# Fitting a minibinder to an arginine-rich face of a DUF6934 protein

An arginine on a helix sat at the centre of this binding site, with more arginines around it and a leucine and an isoleucine close by. The site belonged to a DUF6934 family protein from Runella sp., and the binder was a 94-residue minibinder. Nothing here was measured: every structure and every change in binding came from a prediction model.

Target sequence: MKQPYYDFQASTSQLSFTFDSIGPNGIIPKAVVYSPLYNMADIYNLAFGDMISDEDFDDEVISNNNDRDKVLATVIQTMLVFFETYPNKIVFLTGSTPSRTRLYQIIINREYYTVSEVFEIEGVKNSTREKIVQNKRYDAFLIKLKTIT

Starting binder: VDEDELLINDVELLDRYEEEGLNPQLAEEVFEVIDDFEDIIIEEGETGDYEEIINKSIERLSKIKGITEKALELLREAFEKGVEKFKERLEEEQ

Predicted starting complex, target first:
């Protein structure tokens, strides 16, 4: 990882993480949450955003402090910690809107060589999984640890 | 026309935004318009007026708070490239 990231605190289960975004708008608490996806035992939904309370957060905002890349690098680091505890699980990522999902793909594409050293990333299109192709629209992404051979 | 392939090169566009000092936070609202533009081109582009579609998309973008004339210029260039990519796909299918 070549991007700087924020220090964060993990819950005991390693399923929720908090950190403070620090920038022009002051200190903005953020949360990253991995939740079991209903009806899929091995898949966890990844969501992150601004903390509203200890039990809720706004996942419609990535960054309010001109620190989008640093926030996203932090989320990647939380995912490494998640996989230390749950190495055989799959992380499911989709945006709250189609545009948010497209933005996630842009980030994956820009950082592809770095993140692909650690993760295997697939795109989901019409309930079908495939290796991500640039410039193709996907509905969601599936992320797991890369098997080193 | 292959609906799965994007007409707009998002990475290139976002890199141009950053080079010009444009705030990346505006990108989400911009990508809503980009998604709609691509859908309209695919659905209506064989029979539609490309310039009218581009102009309507730019008008939507111009209403975004904080958007600059430079950003609109970059986005119009991206839309024009997207139309050319769509036309190339149509010719390959015929």

That central arginine was the target's R102, which formed salt bridges with the binder's D10, D35 and E38. Binder E18 paired with target R68 and R110, and binder E28 with target R100. The binder's N-terminal loop ran alongside target residues N135 to R137.

Each variant was built on, and compared with, the best design so far, called the parent. Replacements are always in the binder, and the residues they contact belong to the target.

## The helical face and its rim

Q25D, in the binder's second helix, left predicted affinity about the same. The glutamine had only grazed the target loop from S63 to N66. The aspartate hydrogen-bonded to S63 and the backbone of N66 and rested against N66, while binder L14 settled against R110. Polar contacts at a rim often just replace bonds to water, which may explain the lack of gain. The parent was kept.

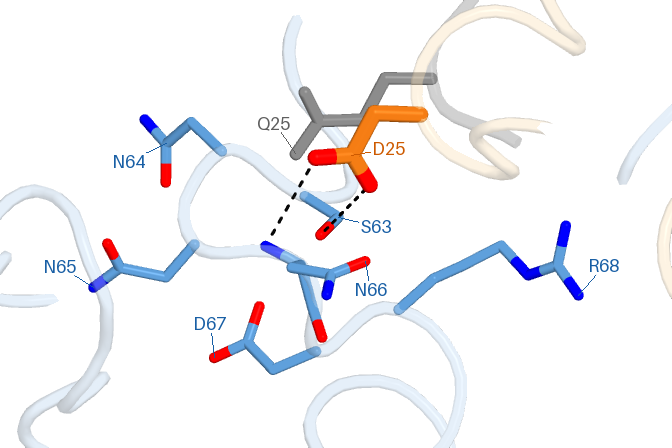
Q25D beside target S63 to R68, with the old side chain in gray, the new one in orange and target residues in blue. Dashes in these pictures mark polar contacts in a single prediction; some don't hold up in repeat predictions, and the text doesn't count them.

L14F, in the first helix, ranked about level with the parent. Leucine had scarcely reached R68, I106 and R110, whereas the larger ring lay against them. There was evidently room for an aromatic side chain, but filling it brought no clear benefit, and L14 stayed.

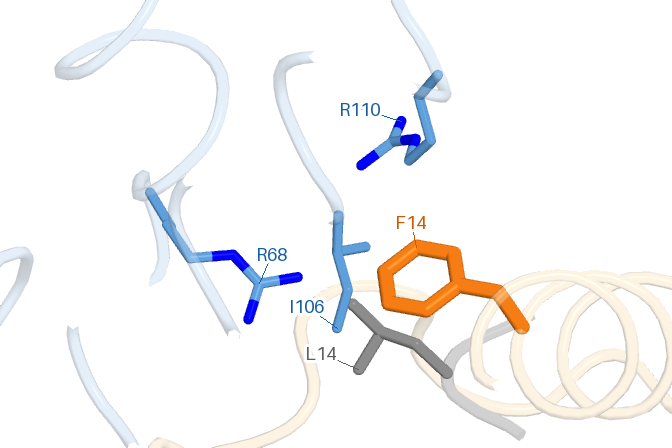
L14F with target R68, I106 and R110.

With V11R/E28I, computed binding went down. V11 had leaned on R110, and E28 had paired with R100 and touched L103. The model could not place the variant reliably, so its contacts were unknown. Adding a positive charge near R110 and removing a negative one near R100 could each have hurt, and the pair was dropped.

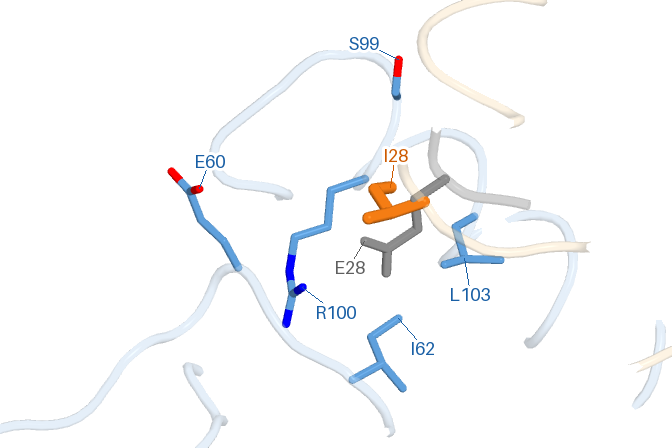
E28I with target E60, S99, R100 and L103.

Q25A/K85E made no real difference to predicted affinity. Alanine gave up the glutamine's faint contact with the rim loop, and position 85, in the fourth helix, had no lasting contact as either residue. Binder F31 picked up contact with L103. Position 25 seemed to contribute little, and neither replacement was retained.

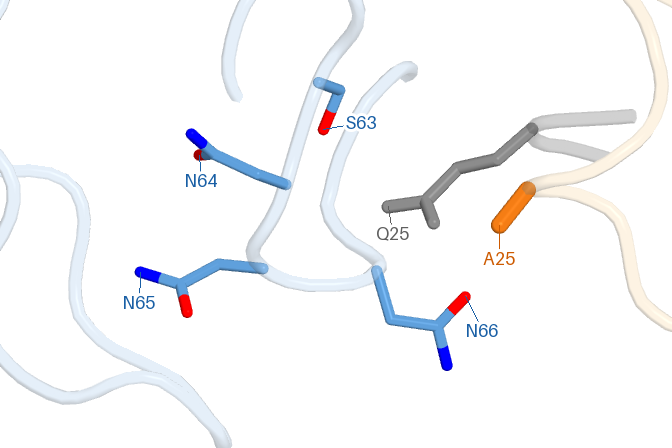
Q25A with target S63, N64, N65 and N66.

N9H was predicted to bind more weakly. The asparagine, in the loop just before the first helix, had only brushed N135, and the histidine variant had no dependable bound structure. So faint a contact did not explain the loss, though the asparagine may have helped shape the binder's own backbone. The starting design remained the parent.

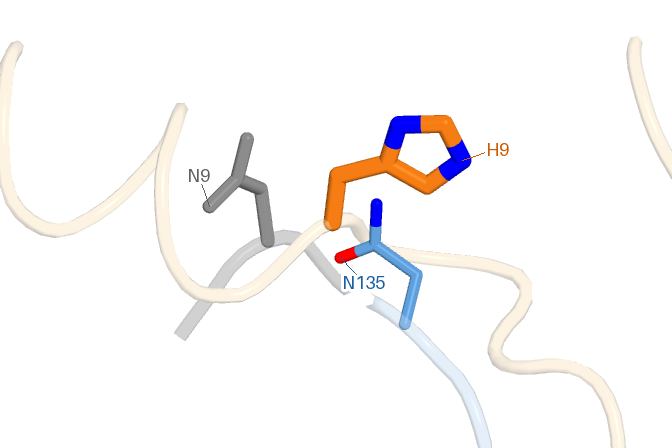
N9H with target N135.

## The N-terminal loop and the second helix

Predicted affinity increased with L6I/A27L. Like the leucine before it, I6 nestled against R102, N135, K136 and R137 and made a backbone-to-backbone hydrogen bond with N135. In the second helix, A27 had hardly touched R68, while L27 reached L103. Elsewhere in the binder, F31 also met L103, L14 met R110 and the backbone of D35 bonded to R137, although D10 no longer packed against R102.

Better nonpolar cover for L103 was a plausible source of the gain, but the two replacements were not tested apart. Both went into the new parent.

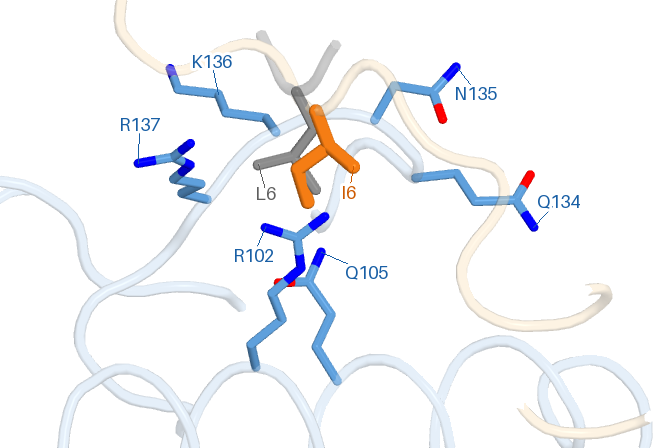
L6I with target R102, Q105 and Q134 to R137.

E5K/D10N ranked far lower. E5 had been at the fringe of N135 and R137, while D10 had formed a salt bridge with R102 and lain against I106. No trustworthy pose emerged for the variant. Either the neutral amide near R102 or the lysine near R137 could have spoiled the charge match, and both were discarded.

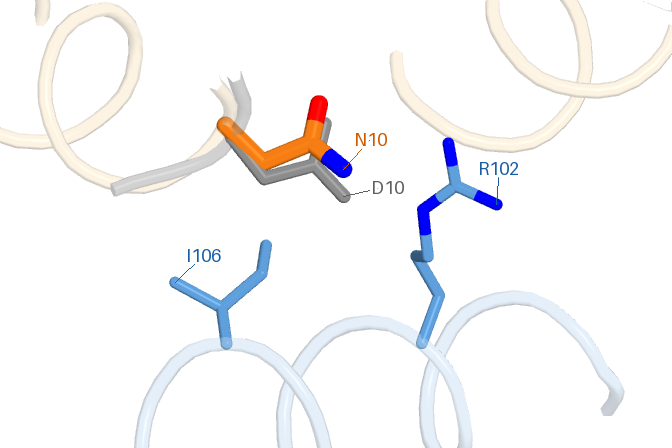
D10N with target R102 and I106.

E28Q alone lowered predicted affinity. The glutamate had hydrogen-bonded to T97 and lain along R100 in a salt bridge. Glutamine, nearly the same shape but uncharged, only skimmed those residues and their neighbours. This suggested that the negative charge held the side chain in place, and E28 was kept.

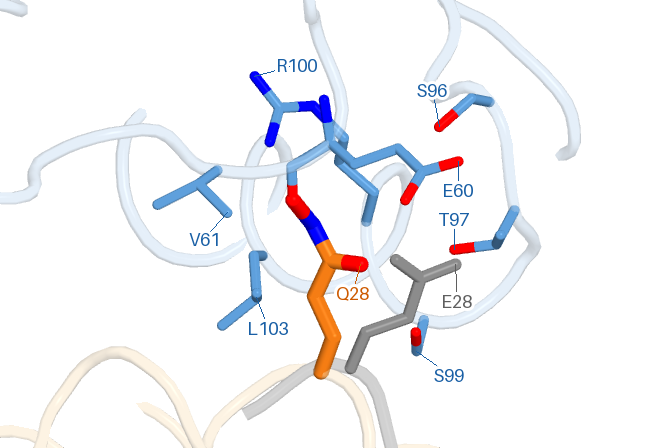
E28Q with target E60, T97, S99, R100 and L103.

For Q25R, computed binding was essentially unchanged. Arginine turned a glancing contact with N64 into a hydrogen bond, but it was not carried forward. Acidic, small and basic residues had now all been tolerated here, as might be expected at a position largely open to solvent.

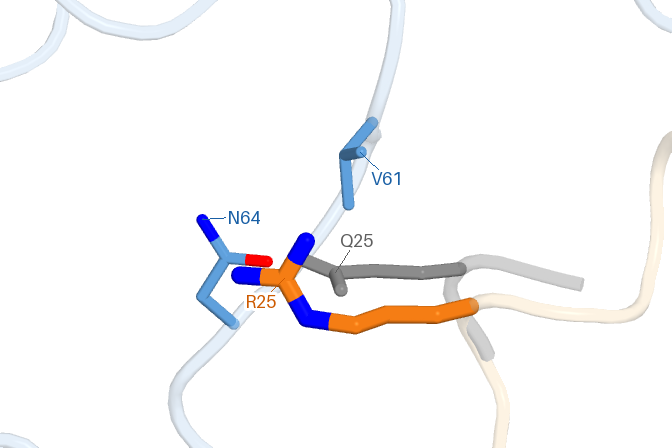
Q25R with target V61 and N64.

Computed binding fell with I6M/E28R. Methionine preserved the isoleucine's contacts, including the backbone bond to N135. R28 lost the links to T97 and R100, instead pairing with target E60 and bonding to S99 through its backbone. Given the E28Q result, the lost acid was the likelier cause, though M6 could have contributed. The parent stood.

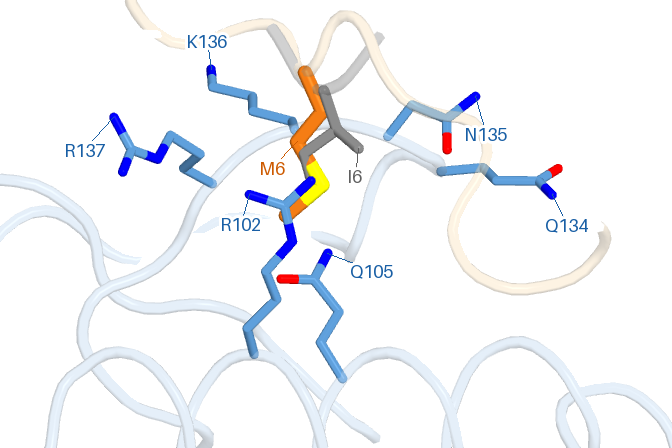
I6M with target R102, Q105 and Q134 to R137.

## Around the target's R102

D10P/D35M ranked lower than the parent. Both aspartates had formed salt bridges with R102; D10 had also touched I106, and the backbone of D35 had bonded to R137. The variant's placement was too uncertain to read contacts from. It removed both charges and put a proline, which restricts the backbone, early in the first helix. The pair was not adopted.

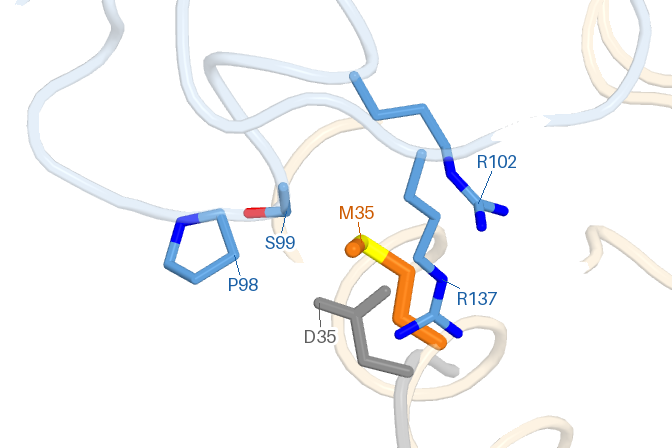
D35M, from the D10P/D35M variant, with target P98, S99, R102 and R137.

D35M on its own was predicted to bind far more tightly. Methionine gave up the salt bridge with R102, kept the backbone bond to R137 and packed against P98, S99, R102 and R137. An arginine has a hydrocarbon stem and a flat face as well as a charge, and a flexible nonpolar side chain can fit against both. With binder D10 and E38 available to balance R102, packing was apparently worth more here than another acid.

This variant became the parent. It also pointed to D10P as the damaging part of the previous pair, at least when combined with M35.

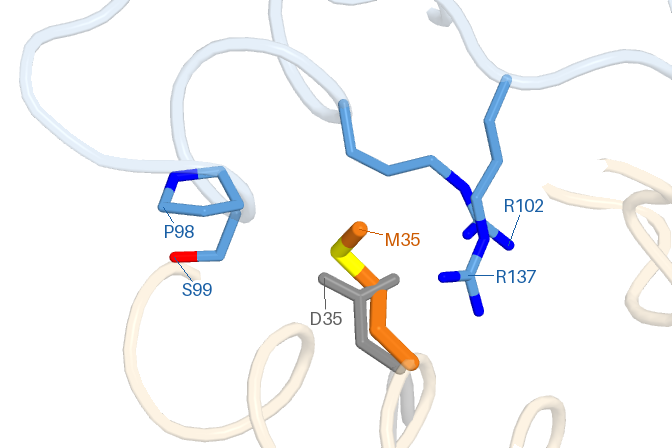
D35M with target P98, S99, R102 and R137.

Predicted affinity decreased with E28D/M35R. The shorter D28 still paired with R100 but lost its packing there and the hydrogen bonds to T97 and S99; the backbone of binder E32 bonded to S99 instead. R35 held on to P98 and R137 but lost S99 and R102, and it brought a positive charge close to R137. Shorter reach and charge repulsion were both reasonable explanations, and the parent was retained.

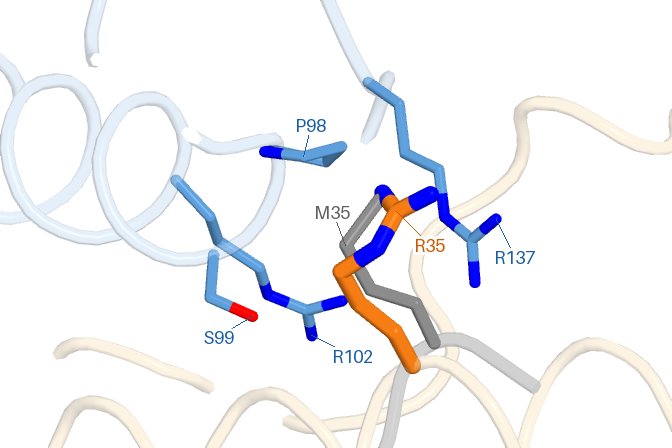
M35R with target P98, S99, R102 and R137.

## The first helix and the flanking salt bridges

The D4E/L14Q variant was predicted to bind more weakly. D4 had lain against K125 in a salt bridge and paired backbone-to-backbone with R137, but E4 only rested on N135. Binder E5 took over the K125 bridge, bonded to the backbone of N135 and touched R137, suggesting that the loop had slipped along the target. Meanwhile Q14 largely lost the leucine's packing on I106 and R110, and binder L27 came away from L103. Either change could have been responsible, and neither was kept.

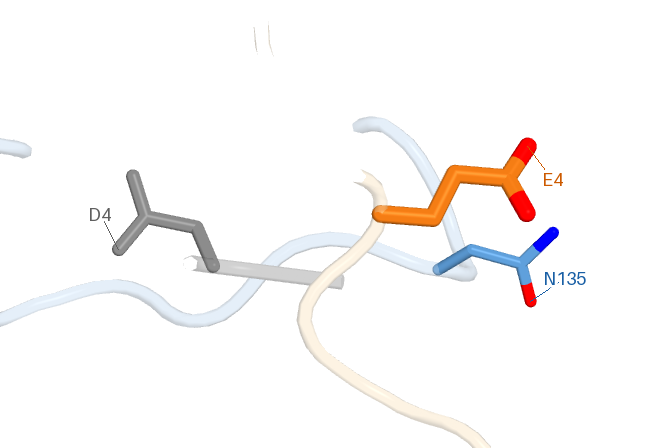
D4E with target N135, the old binder laid onto the new pose.

Computed binding dropped sharply with L14I/E38V. L14 had covered I106 and R110, and E38, in the second helix, had bridged R102 and R137. The model found no convincing arrangement for the complex. Losing those bridges was an obvious suspect, although both new residues also branch close to the backbone and suit helices less well. The parent was unchanged.

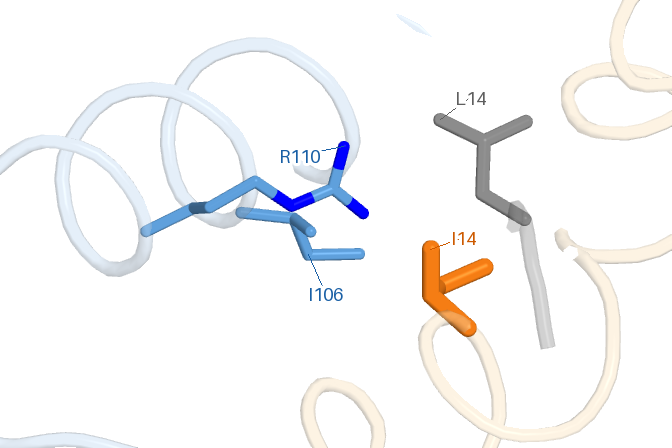
L14I with target I106 and R110.

Predicted affinity was also much lower for E18Q/E38K. Q18 traded salt bridges with R68 and R110 for a hydrogen bond to R110, while K38 lost the bridges to R102 and R137 and barely reached the latter. Binder D4 abandoned K125 and its backbone bond with R137, pairing with the R137 side chain instead. Removing acids and adding a base opposite so many arginines probably explained the fall, and the variant was set aside.

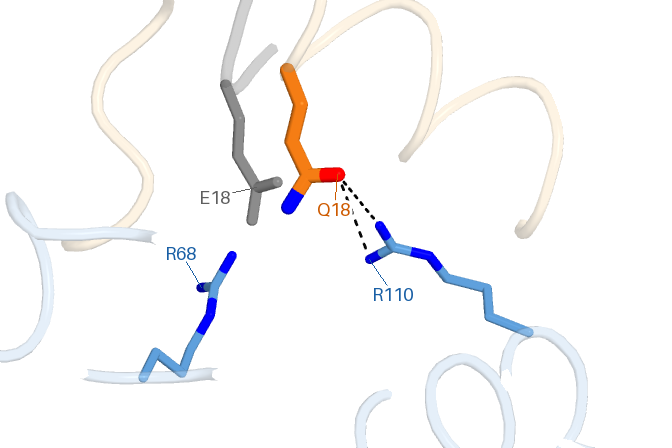
E18Q with target R68 and R110.

E18D/K56E ranked higher. The shorter D18 kept the salt bridge with R68 but no longer reached R110. Position 56, in the third helix, had no persistent target contact before or after, so the contacts did not account for the gain. A more negative binder may have suited this positive surface, or the aspartate may have fitted R68 better. Both replacements were carried forward.

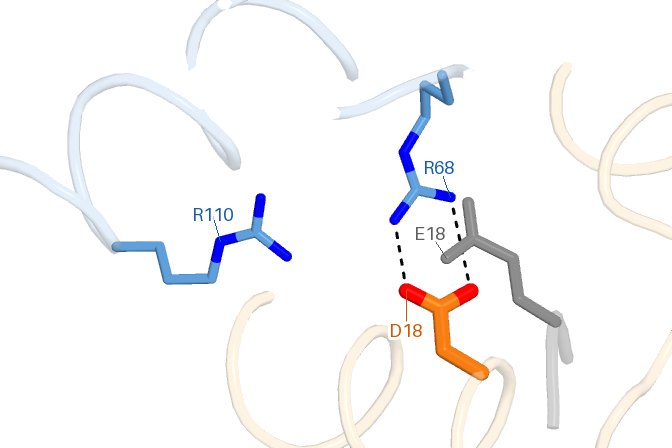
E18D with target R68 and R110.

With I6L/V11Y, predicted affinity decreased steeply. L6 reproduced the isoleucine's contacts. V11 had packed against N109 and R110, whereas tyrosine left R110, lay against N109 and Q134 and hydrogen-bonded to the backbone of N109. Binder D10 also lost its packing on R102. The bulky ring may have nudged the first helix out of position, but its effect could not be separated from the return to leucine. The parent was kept.

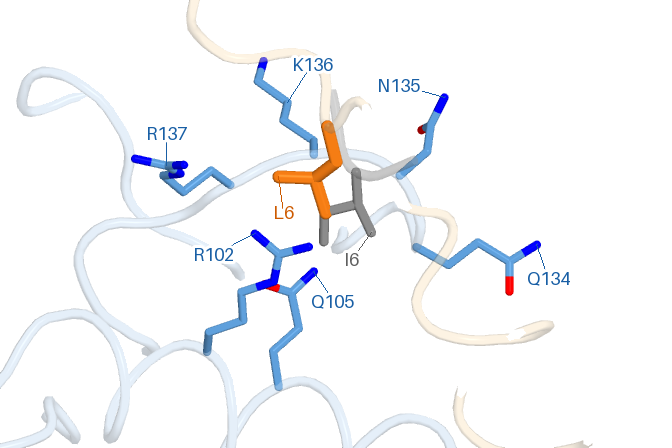
I6L with target R102, Q105 and Q134 to R137.

## The whole interface

The best design carried L6I, E18D, A27L, D35M and K56E. It ranked far higher than the starting binder, and its interface was predicted with confidence.

Final binder: VDEDEILINDVELLDRYDEEGLNPQLLEEVFEVIMDFEDIIIEEGETGDYEEIINESIERLSKIKGITEKALELLREAFEKGVEKFKERLEEEQ

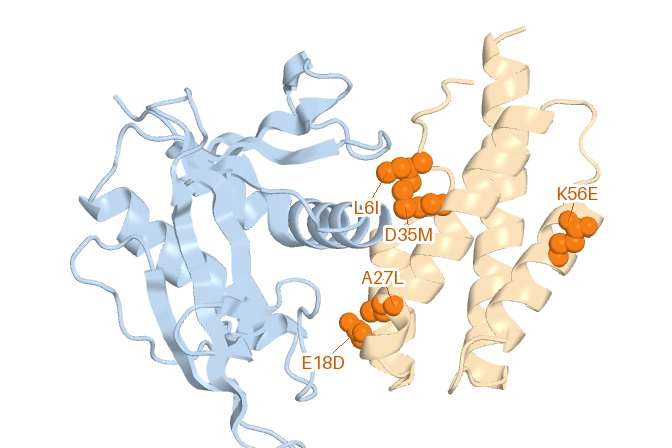
The final complex, with the target in pale blue, the binder in pale orange and side chains that differ from the start as orange spheres.

## What this target wants

The predictions favored a nonpolar centre ringed by acids. In the final model, binder L27 and F31 covered target L103, and L14 and F31 covered I106. Binder I6 tucked between R102 and the N135 to R137 loop, and a compact V11 sat against N109 and R110. The clearest single gain came from methionine at binder position 35, packed among P98, S99, R102 and R137.

Around that centre, binder D4 paired with K125, D10 with R102, D15 with R110, D18 with R68, E28 with R100, E38 with R102 and R137, and D39 with R137. Glutamate was preferred over glutamine at 28. The case for acids at 10, 18 and 38 was less direct, since they were only replaced alongside other changes. Backbone hydrogen bonds from binder positions 4 and 6 secured the N-terminal loop, while position 25 accepted varied side chains without benefit.

The predictions argued against removing the acids at 10, 28 or 38, placing positive charges opposite the target's arginines, and putting histidine at 9. With less certainty, they also disfavored large side chains at 11, glutamine at 14 and a longer acid at 4.